The target is a mammalian (Boreoeutheria) S100 protein, with the sequence: METPLEKALTTMVTTFHKYSGREGSKLTLSRKELKELIKTELSLAEMKESSIDNLMKSLDKNSDQEIDFKEYSVFLTTLCMAYNDFFLEDNK

The starting binder is a helical miniprotein of 80 residues: SPNYTETQIAFIEVIVHLFTKLFKRIIKEPGITKRYLEFLLSKLKKLYNKYKDVDDENLGEAIEELYNLIKEVEILVAQQ

This is the structural model for those sequences.
Amino acid sequence: METPLEKALTTMVTTFHKYSGREGSKLTLSRKELKELIKTELSLAEMKESSIDNLMKSLDKNSDQEIDFKEYSVFLTTLCMAYNDFFLEDNK
Amino acid sequence: SPNYTETQIAFIEVIVHLFTKLFKRIIKEPGITKRYLEFLLSKLKKLYNKYKDVDDENLGEAIEELYNLIKEVEILVAQQ
């Protein structure tokens, strides 16, 4: 029986591949694929194109205009850390 | 005044939107306590105050939604 944490890990991996296989390299997210992922899977349909461009620039460490799985994983981890910090700000 | 790069603003925008959506769901959970609502209110106000003065149209829209959530939580606290 899959635990909720196991399901979370599986979901993060399968979500990446759901979008990275659509165009270009199967191993990376294009700008279009990243945009679709963010708007659909994080329910952020209201994000403007300029915000997506800047987000991609932030994530694309090697400047190849694509987001590999490592960069995607760092993005998700950064969001997780923001959630965690929100709950722990008492001790600042 | 805060000096954020465009890439930092884009990340902050994502965070503000996600937090606003998450906590809109959480405040509706049965059994939520006044103490927890007060904790959330304090944290949401800190988030709002940190970014409210950033001059960016898209972040400004996200901050407006956060402000509306803060008002909703204030009402819930007062009702307890």
């Amino acid at each position: 029986m899959e635990t909720p944490l196991e399901k979370a890990l599986t979901t993060m991996v399968t979500t990446f591949h759901k979008y990275s296989g659509r165009e270009g390299s199967k191993l990376t997210l294009s700008r279009k694929e990243l945009k679709e992922l963010i708007k659909t899977e994080l329910s952020l349909a209201e994000m403007k194109e300029s915000s997506i461009d800047n987000l991609m620039k932030s994530l694309d460490k090697n400047s190849d205009q694509e987001i590999d799985f490592k960069e995607y994983s760092v993005f998700l981890t950064t969001l997780c850390m923001a959630y965690n910090d929100f709950f722990l700000e008492d001790n600042k | 005044s805060p000096n954020y790069t465009e890439t930092q603003i884009a990340f902050i925008e994502v965070i503000v939107h996600l937090f606003t959506k998450l906590f809109k769901r959480i405040i509706k959970e049965p059994g939520i306590t006044k103490r927890y609502l007060e904790f959330l209110l304090s944290k949401l106000k800190k988030l709002y105050n940190k970014y409210k003065d950033v001059d960016d149209e898209n972040l400004g829209e996200a901050i407006e939604e956060l402000y509306n959530l803060i008002k909703e939580v204030e009402i819930l606290v007062a009702q307890q």

The site is a hydrophobic surface that includes target L42, L44, M47, L55, F75, L79, Y83 and F86. Along its rim lie polar and charged target residues, among them E46, K48, S51 and D90. The binder lays its first helix across this surface, while its second helix meets the region around target F86 and its third approaches target K48.

All structures and outcomes here come from computation, and no affinity has been measured. Each variant is made from, and compared with, the best design so far, called the parent.

## Variant 1: H17R

With H17R, in the first helix, predicted affinity rises. The histidine rests against target L44. Arginine keeps that contact and also reaches target E46 to form a salt bridge, while binder E13 and L40 gain contacts with target M47 and F86, respectively. Arginine probably suits this loop because it offers a hydrocarbon stem to the leucine and a positive tip to the glutamate. H17R is carried forward.

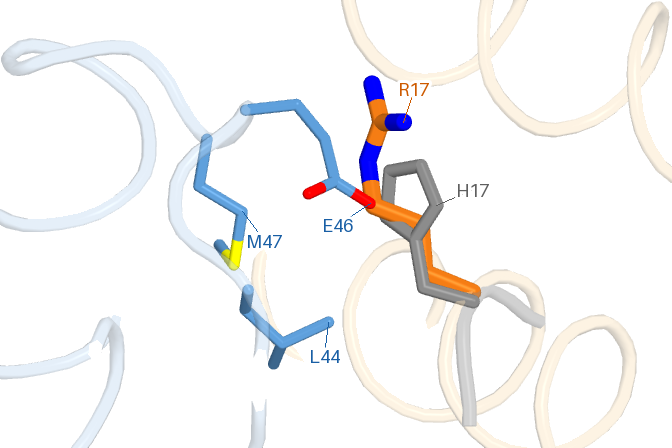
H17R is shown with the old side chain in gray, the new one in orange, and target L44, E46 and M47 in blue. Throughout, dashed lines are the polar contacts of just the one model drawn; the description keeps to bonds found in a majority of the models.

## Variant 2: E13K+K21R

The pair E13K+K21R ranks far worse. In the parent, binder E13 touches target M47 and hydrogen bonds to target S51, while binder K21 bonds to the backbone of target S43 and pairs with target E46. The variant cannot be placed reliably on the target. Reversing a charge is the more drastic change, but either replacement could be responsible.

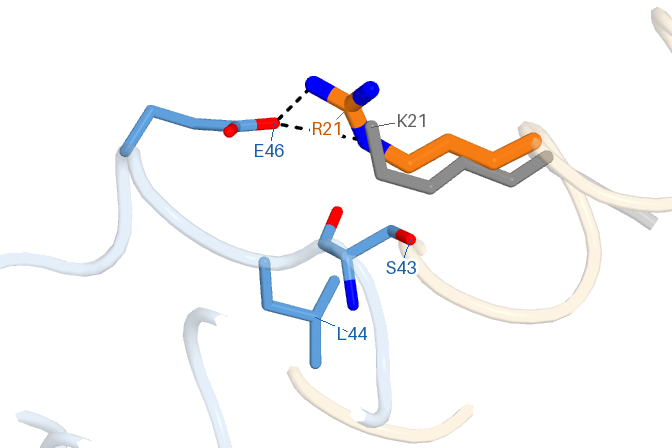
K21R is shown beside target S43, L44 and E46.

## Variant 3: E65N

E65N, in the third helix, leaves computed binding about the same. The glutamate lies near target E46, another negative charge, whereas asparagine has no consistent partner. Removing the like charge brings no evident benefit, perhaps because water already screens the repulsion. The parent keeps E65.

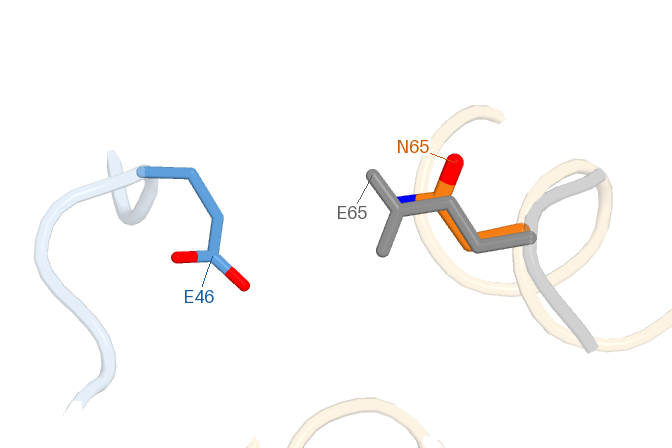
E65N is shown with target E46.

## Variant 4: A10L

A10L is expected to reduce affinity greatly. The alanine sits on the first helix directly against target N54 and L55, and with leucine no dependable model of the complex emerges. A likely explanation is that the space accepts a methyl group but little more.

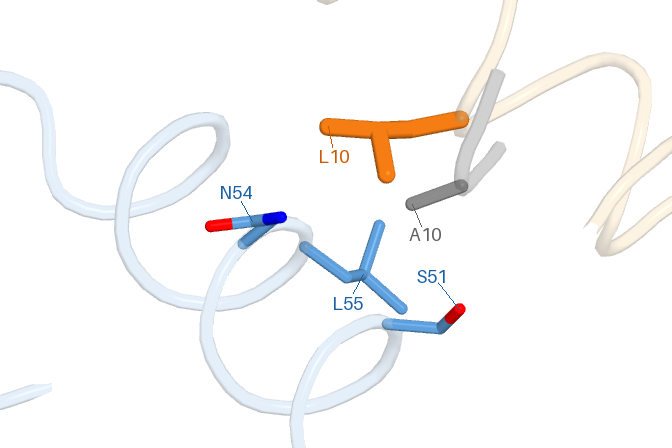
A10L appears alongside target S51, N54 and L55.

## Variant 5: V14W+K21T

Combining V14W+K21T gives a poorer predicted binder. Tryptophan retains the valine's contacts with target L44, M47 and L55 and extends to target I38. Threonine still touches target S43, but lacks the lysine's hydrogen bond to that backbone and its salt bridge to target E46. Binder R17 also loses its close fit against target L44 and E46. The lost polar bonds, the bulky ring, or both may unsettle the hold on this loop.

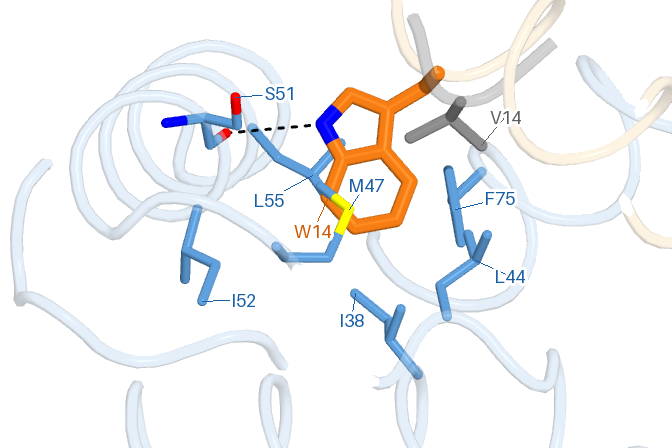
V14W is shown among target residues including I38, L44, M47 and L55.

## Variant 6: E6P+T7E

Computed binding goes up with E6P+T7E, near the start of the first helix. Binder position 6 only grazes target N54 before and after, and position 7 stays against target K57 and S58, so the contacts do not explain the gain. Proline often fits the first turn of a helix, and glutamate may complement the nearby target lysine, but neither effect is isolated. Both replacements join the parent.

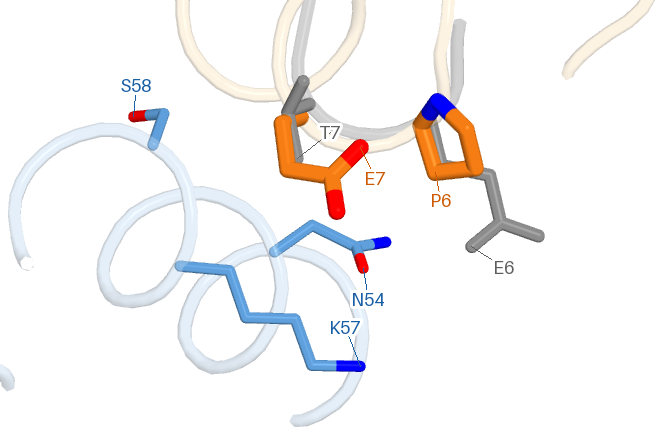
E6P+T7E is shown near target N54, K57 and S58.

## Variant 7: K43R

K43R, in the second helix, ranks about level with the parent. The lysine lies against target F86, hydrogen bonds to the backbone of target L88 and forms a salt bridge with target D90. Arginine keeps the F86 and L88 contacts and trades the salt bridge for a bond to the F86 backbone. The exchange appears roughly even, and K43 stays.

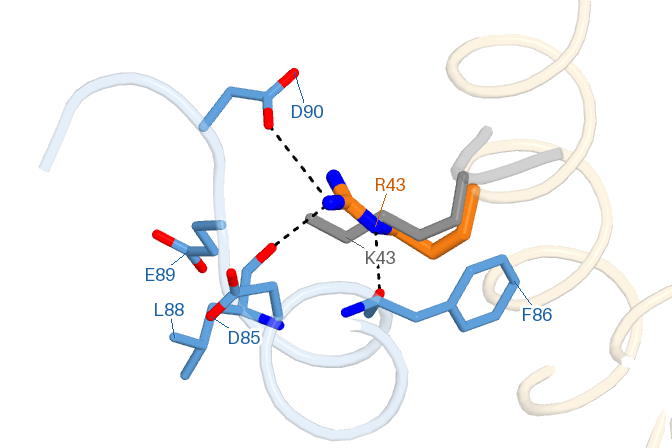
K43R is shown with target D85, F86, L88, E89 and D90.

## Variant 8: L18M

Predicted affinity is essentially unchanged by L18M. The leucine, midway along the first helix, makes only glancing contact with target L42, L44 and L79. Methionine settles more closely against L42 and L44, but binder K21 loses its contact with target L44. Either nonpolar side chain seems adequate, and the parent retains leucine.

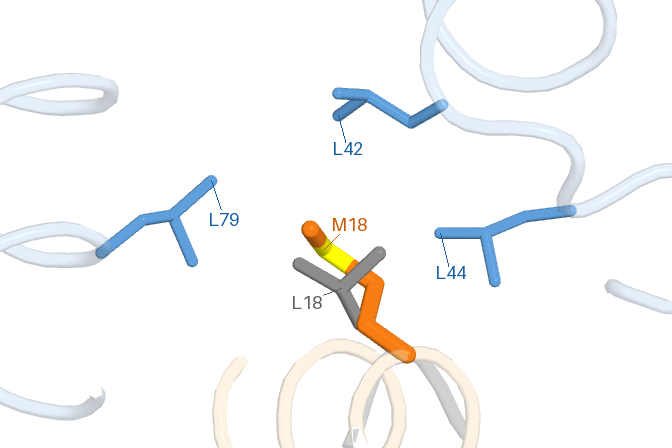
L18M appears beside target L42, L44 and L79.

## Variant 9: E13G+K43M

With E13G+K43M, predicted affinity falls sharply. The modelled complex is too uncertain for its contacts to be read. Glycine has no side chain to take over the glutamate's contacts with target M47 and S51, and it tends to destabilize helices. Methionine cannot reproduce the lysine's polar bonds to target L88 and D90. Both variants that alter binder E13 fare badly, which suggests that it matters, although each carries a second replacement.

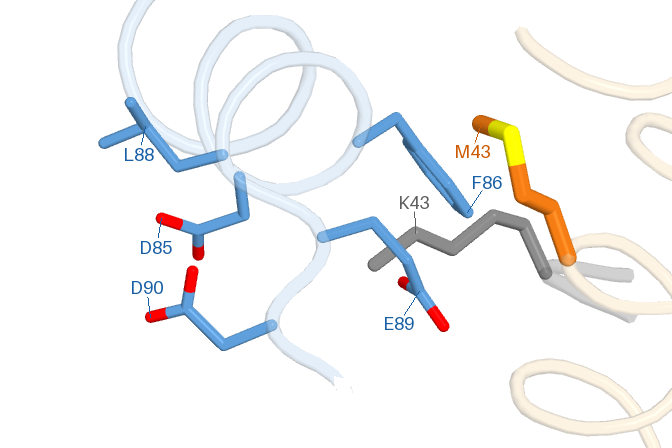
K43M is shown with target D85, F86, L88, E89 and D90.

## Variant 10: F19L+L22T

F19L+L22T, in the first helix, is expected to enhance affinity. Leucine at position 19 keeps the phenylalanine's contacts with target Y83 and F86 but no longer reaches target A82. Threonine at position 22 stays against target Y83 and adds a hydrogen bond to it. Binder L18 now touches the same tyrosine and bonds to it through its backbone, and binder F11 gains contact with target L59, although binder K43 loses its bonds to target L88 and D90.

Tyrosine has a polar hydroxyl as well as a ring, and the smaller side chains may together let the helix satisfy both. The pair is carried forward.

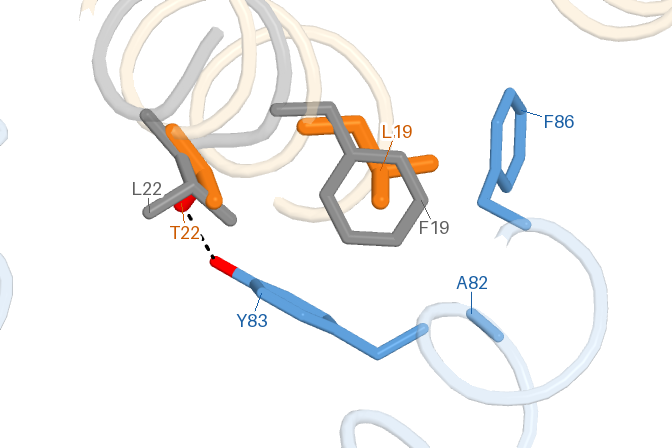
F19L+L22T is shown against target A82, Y83 and F86.

## Variant 11: R35A+K43Y

The second-helix pair R35A+K43Y ranks worse. Alanine gives up the arginine's salt bridge with target E89. Tyrosine touches target D85 as well as F86, and binder Y36 also gains contact with F86. On the first helix, however, binder L18 loses its hold on target Y83, and binder L19 parts from target F86. The cost may come from the missing charges or from a new ring disturbing its neighbors.

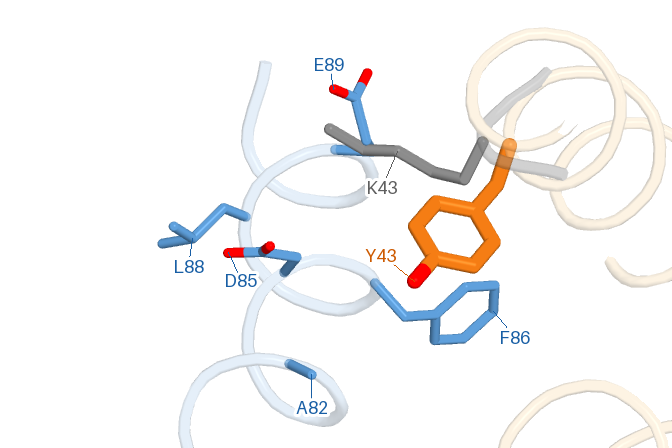
K43Y is shown among target residues including D85, F86 and E89.

## Variant 12: L47M

L47M makes no appreciable difference to computed binding. Leucine and methionine both reach from the second helix to target F86, and their similar size and nonpolar character probably make them interchangeable here. The replacement is not kept.

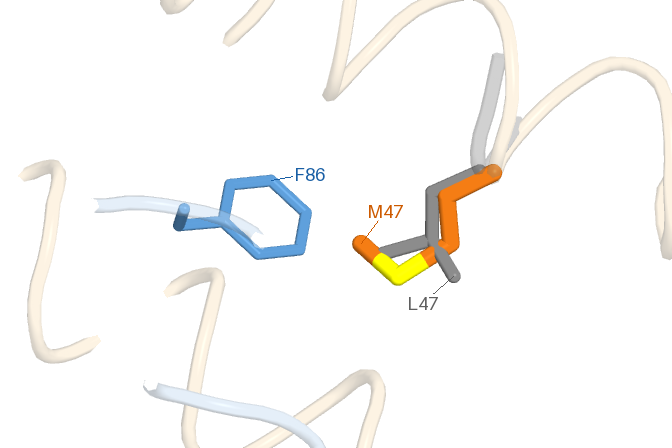
L47M appears next to target F86.

## Variant 13: L44R+N58K

Computed binding goes down steeply with L44R+N58K. Binder L44 lies against target F86, which arginine only brushes. Binder N58, on the third helix, hydrogen bonds to target S50 and S51, whereas lysine loses those bonds and sits against the like-charged target K48. Binder F23 also separates from target F86 and F87, and binder L18 loses its backbone bond to target Y83. Each new positive charge seems poorly placed, though their effects cannot be separated.

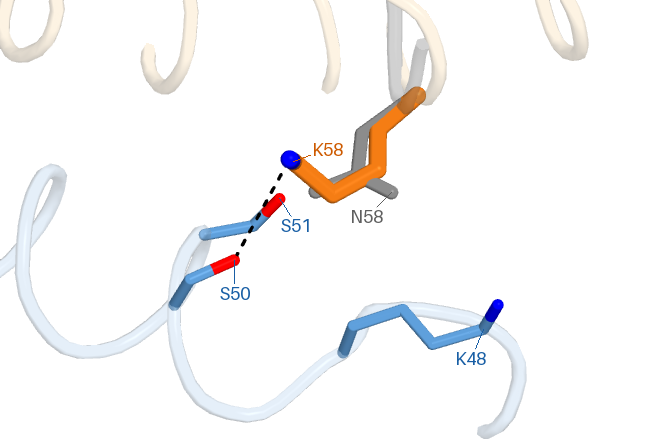
N58K is shown with target K48, S50 and S51.

## Variant 14: Y36W

Y36W, in the second helix, yields a poorer predicted binder. The tyrosine hydrogen bonds to the backbone of target F86, while tryptophan finds no lasting contact. Binder K46 gains contact with target D90, and binder E65 no longer lies near target E46, but these shifts do not compensate. The missing hydroxyl or the larger ring may be the cause.

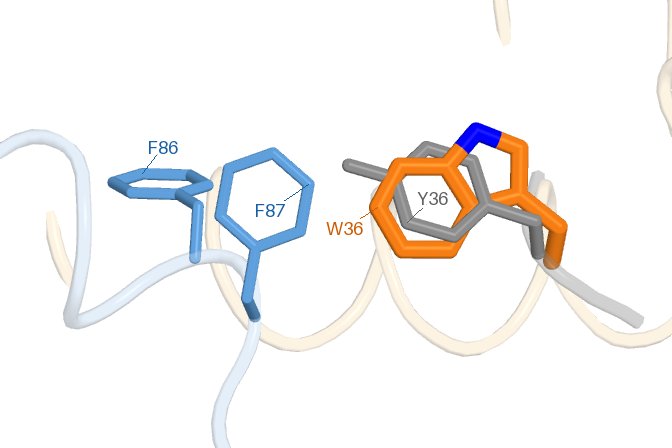
Y36W is shown near target F86 and F87.

## Variant 15: E57Q

Predicted affinity holds steady with E57Q. The glutamate, on the third helix, forms a salt bridge with target K48, and the neutral glutamine makes no regular contact. This bridge apparently contributes little, as is common for charge pairs exposed to water. E57 remains in the parent.

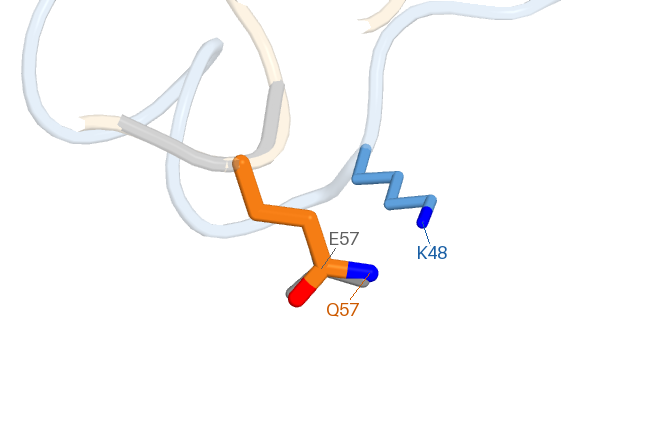
E57Q appears with target K48.

## Variant 16: F23V

F23V ranks better than the parent. The phenylalanine, late in the first helix, touches target F86 and F87, whereas valine touches only F86. Around it, binder I26 now meets target F87, and binder K43 hydrogen bonds to the backbone of target D85 and L88. Binder Y36 loses its hydrogen bond to target F86, and binder F39 and L40 also part from that residue. The smaller side chain may let this stretch of the target settle into a better overall fit. F23V is carried forward.

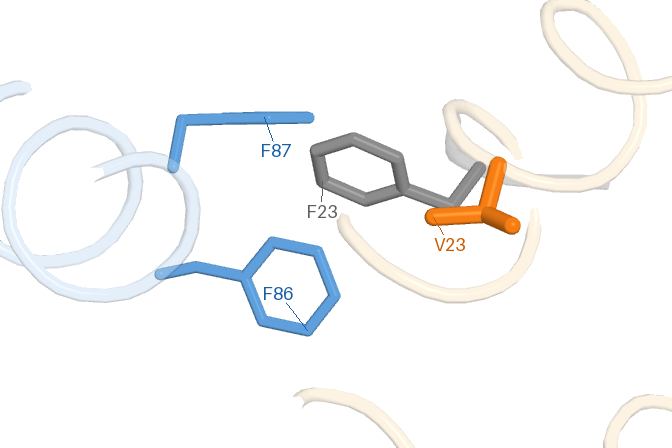
F23V is shown beside target F86 and F87.

## Variant 17: E7Q+T22M

Predicted affinity falls with E7Q+T22M. Glutamine keeps the contacts with target K57 and S58 but has no charge to complement the lysine. Methionine spreads across target Y83, F86 and F87, yet the hydrogen bonds to Y83 from binder T22 and the binder L18 backbone both disappear. The wider nonpolar contact may be a poor trade for those bonds, although the lost charge could also contribute.

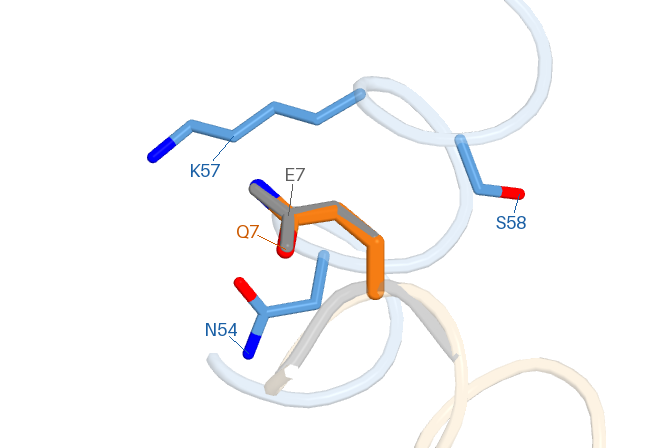
E7Q is shown with target N54, K57 and S58.

## Variant 18: A10L

Made on the present parent, A10L again ranks far worse. This time the contacts can be read: leucine touches target S51 and N54 but loses the alanine's contact with target L55. Binder E7, F11 and V14 lose contact with target K57, L79 and L44, respectively, while binder N58 gains a hydrogen bond to target K48. Losses along successive turns support the inference that leucine wedges the first helix away from the surface.

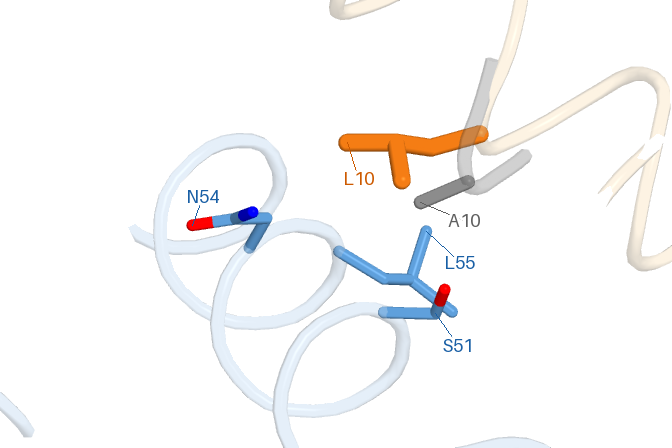
A10L is shown against target S51, N54 and L55.

## Variant 19: R35K

R35K has little effect on the ranking. Although binder R35 pairs with target E89 in an earlier parent, neither arginine nor lysine engages the target consistently here. A replacement that preserves charge at such a position would be expected to matter little, and R35 stays.

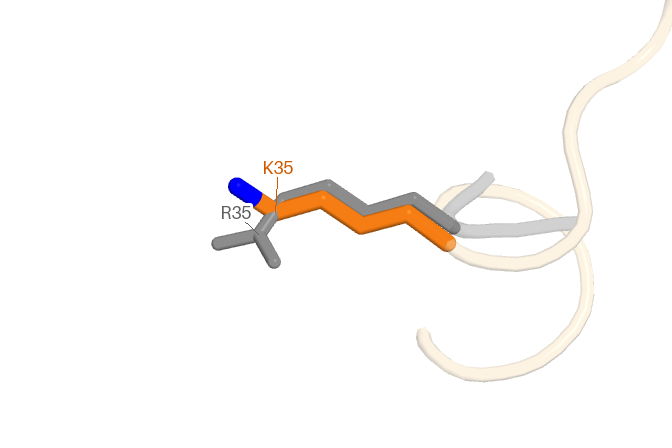
R35K is shown with no target residue close enough to draw.

## The resulting design

The best design overall is variant 16, which carries E6P+T7E+H17R+F19L+L22T+F23V. It ranks far better than the starting binder, and its interface is predicted with confidence.

Its sequence is: SPNYTPEQIAFIEVIVRLLTKTVKRIIKEPGITKRYLEFLLSKLKKLYNKYKDVDDENLGEAIEELYNLIKEVEILVAQQ

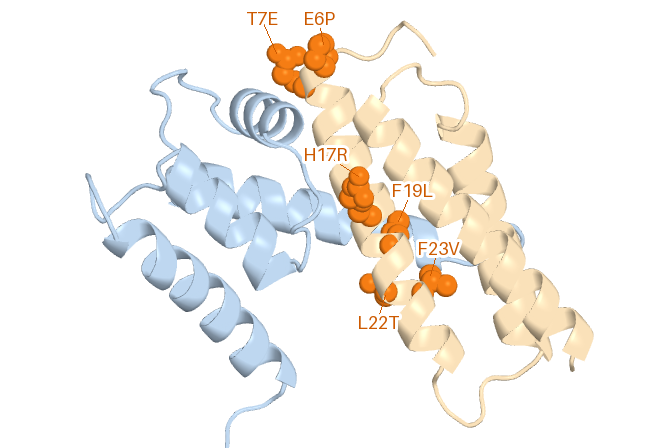
The whole complex shows the target in pale blue and the binder in pale orange, with side chains that differ from the start as orange spheres.

## What the target asks of a binder

The predictions favor a first helix that lies close along the hydrophobic surface. Binder F11, V14, I15, L18 and L19 supply its nonpolar face, with methionine tolerated at position 18. Position 10, facing target N54 and L55, appears to need a small side chain such as alanine. Near target Y83 and F86, modest size is also preferred: valine at binder position 23, and leucine at 19 together with a hydrogen-bonding threonine at 22.

Polar contacts border this core. Arginine is favored over histidine at binder position 17, where it joins K21 in pairing with target E46. Binder E13 and N58 hydrogen bond to target S51, and P6 with E7 is the preferred start to the first helix. On the second helix, the better-ranked designs keep tyrosine at 36, a positive side chain at 43, and leucine at 44 against target F86. The charges at binder positions 57 and 65 can each be removed with little predicted effect.

The predictions argue most directly against leucine at binder position 10 and tryptophan at 36. Less certainly, because the evidence comes from paired replacements, they discourage tryptophan at 14, positive charges at 44 and 58, and giving up the polar bonds at 13, 21, 22 and 43. A side chain that touches more of this target does not necessarily improve predicted affinity, and the models tend to favor one that leaves its neighbors room to make their own contacts.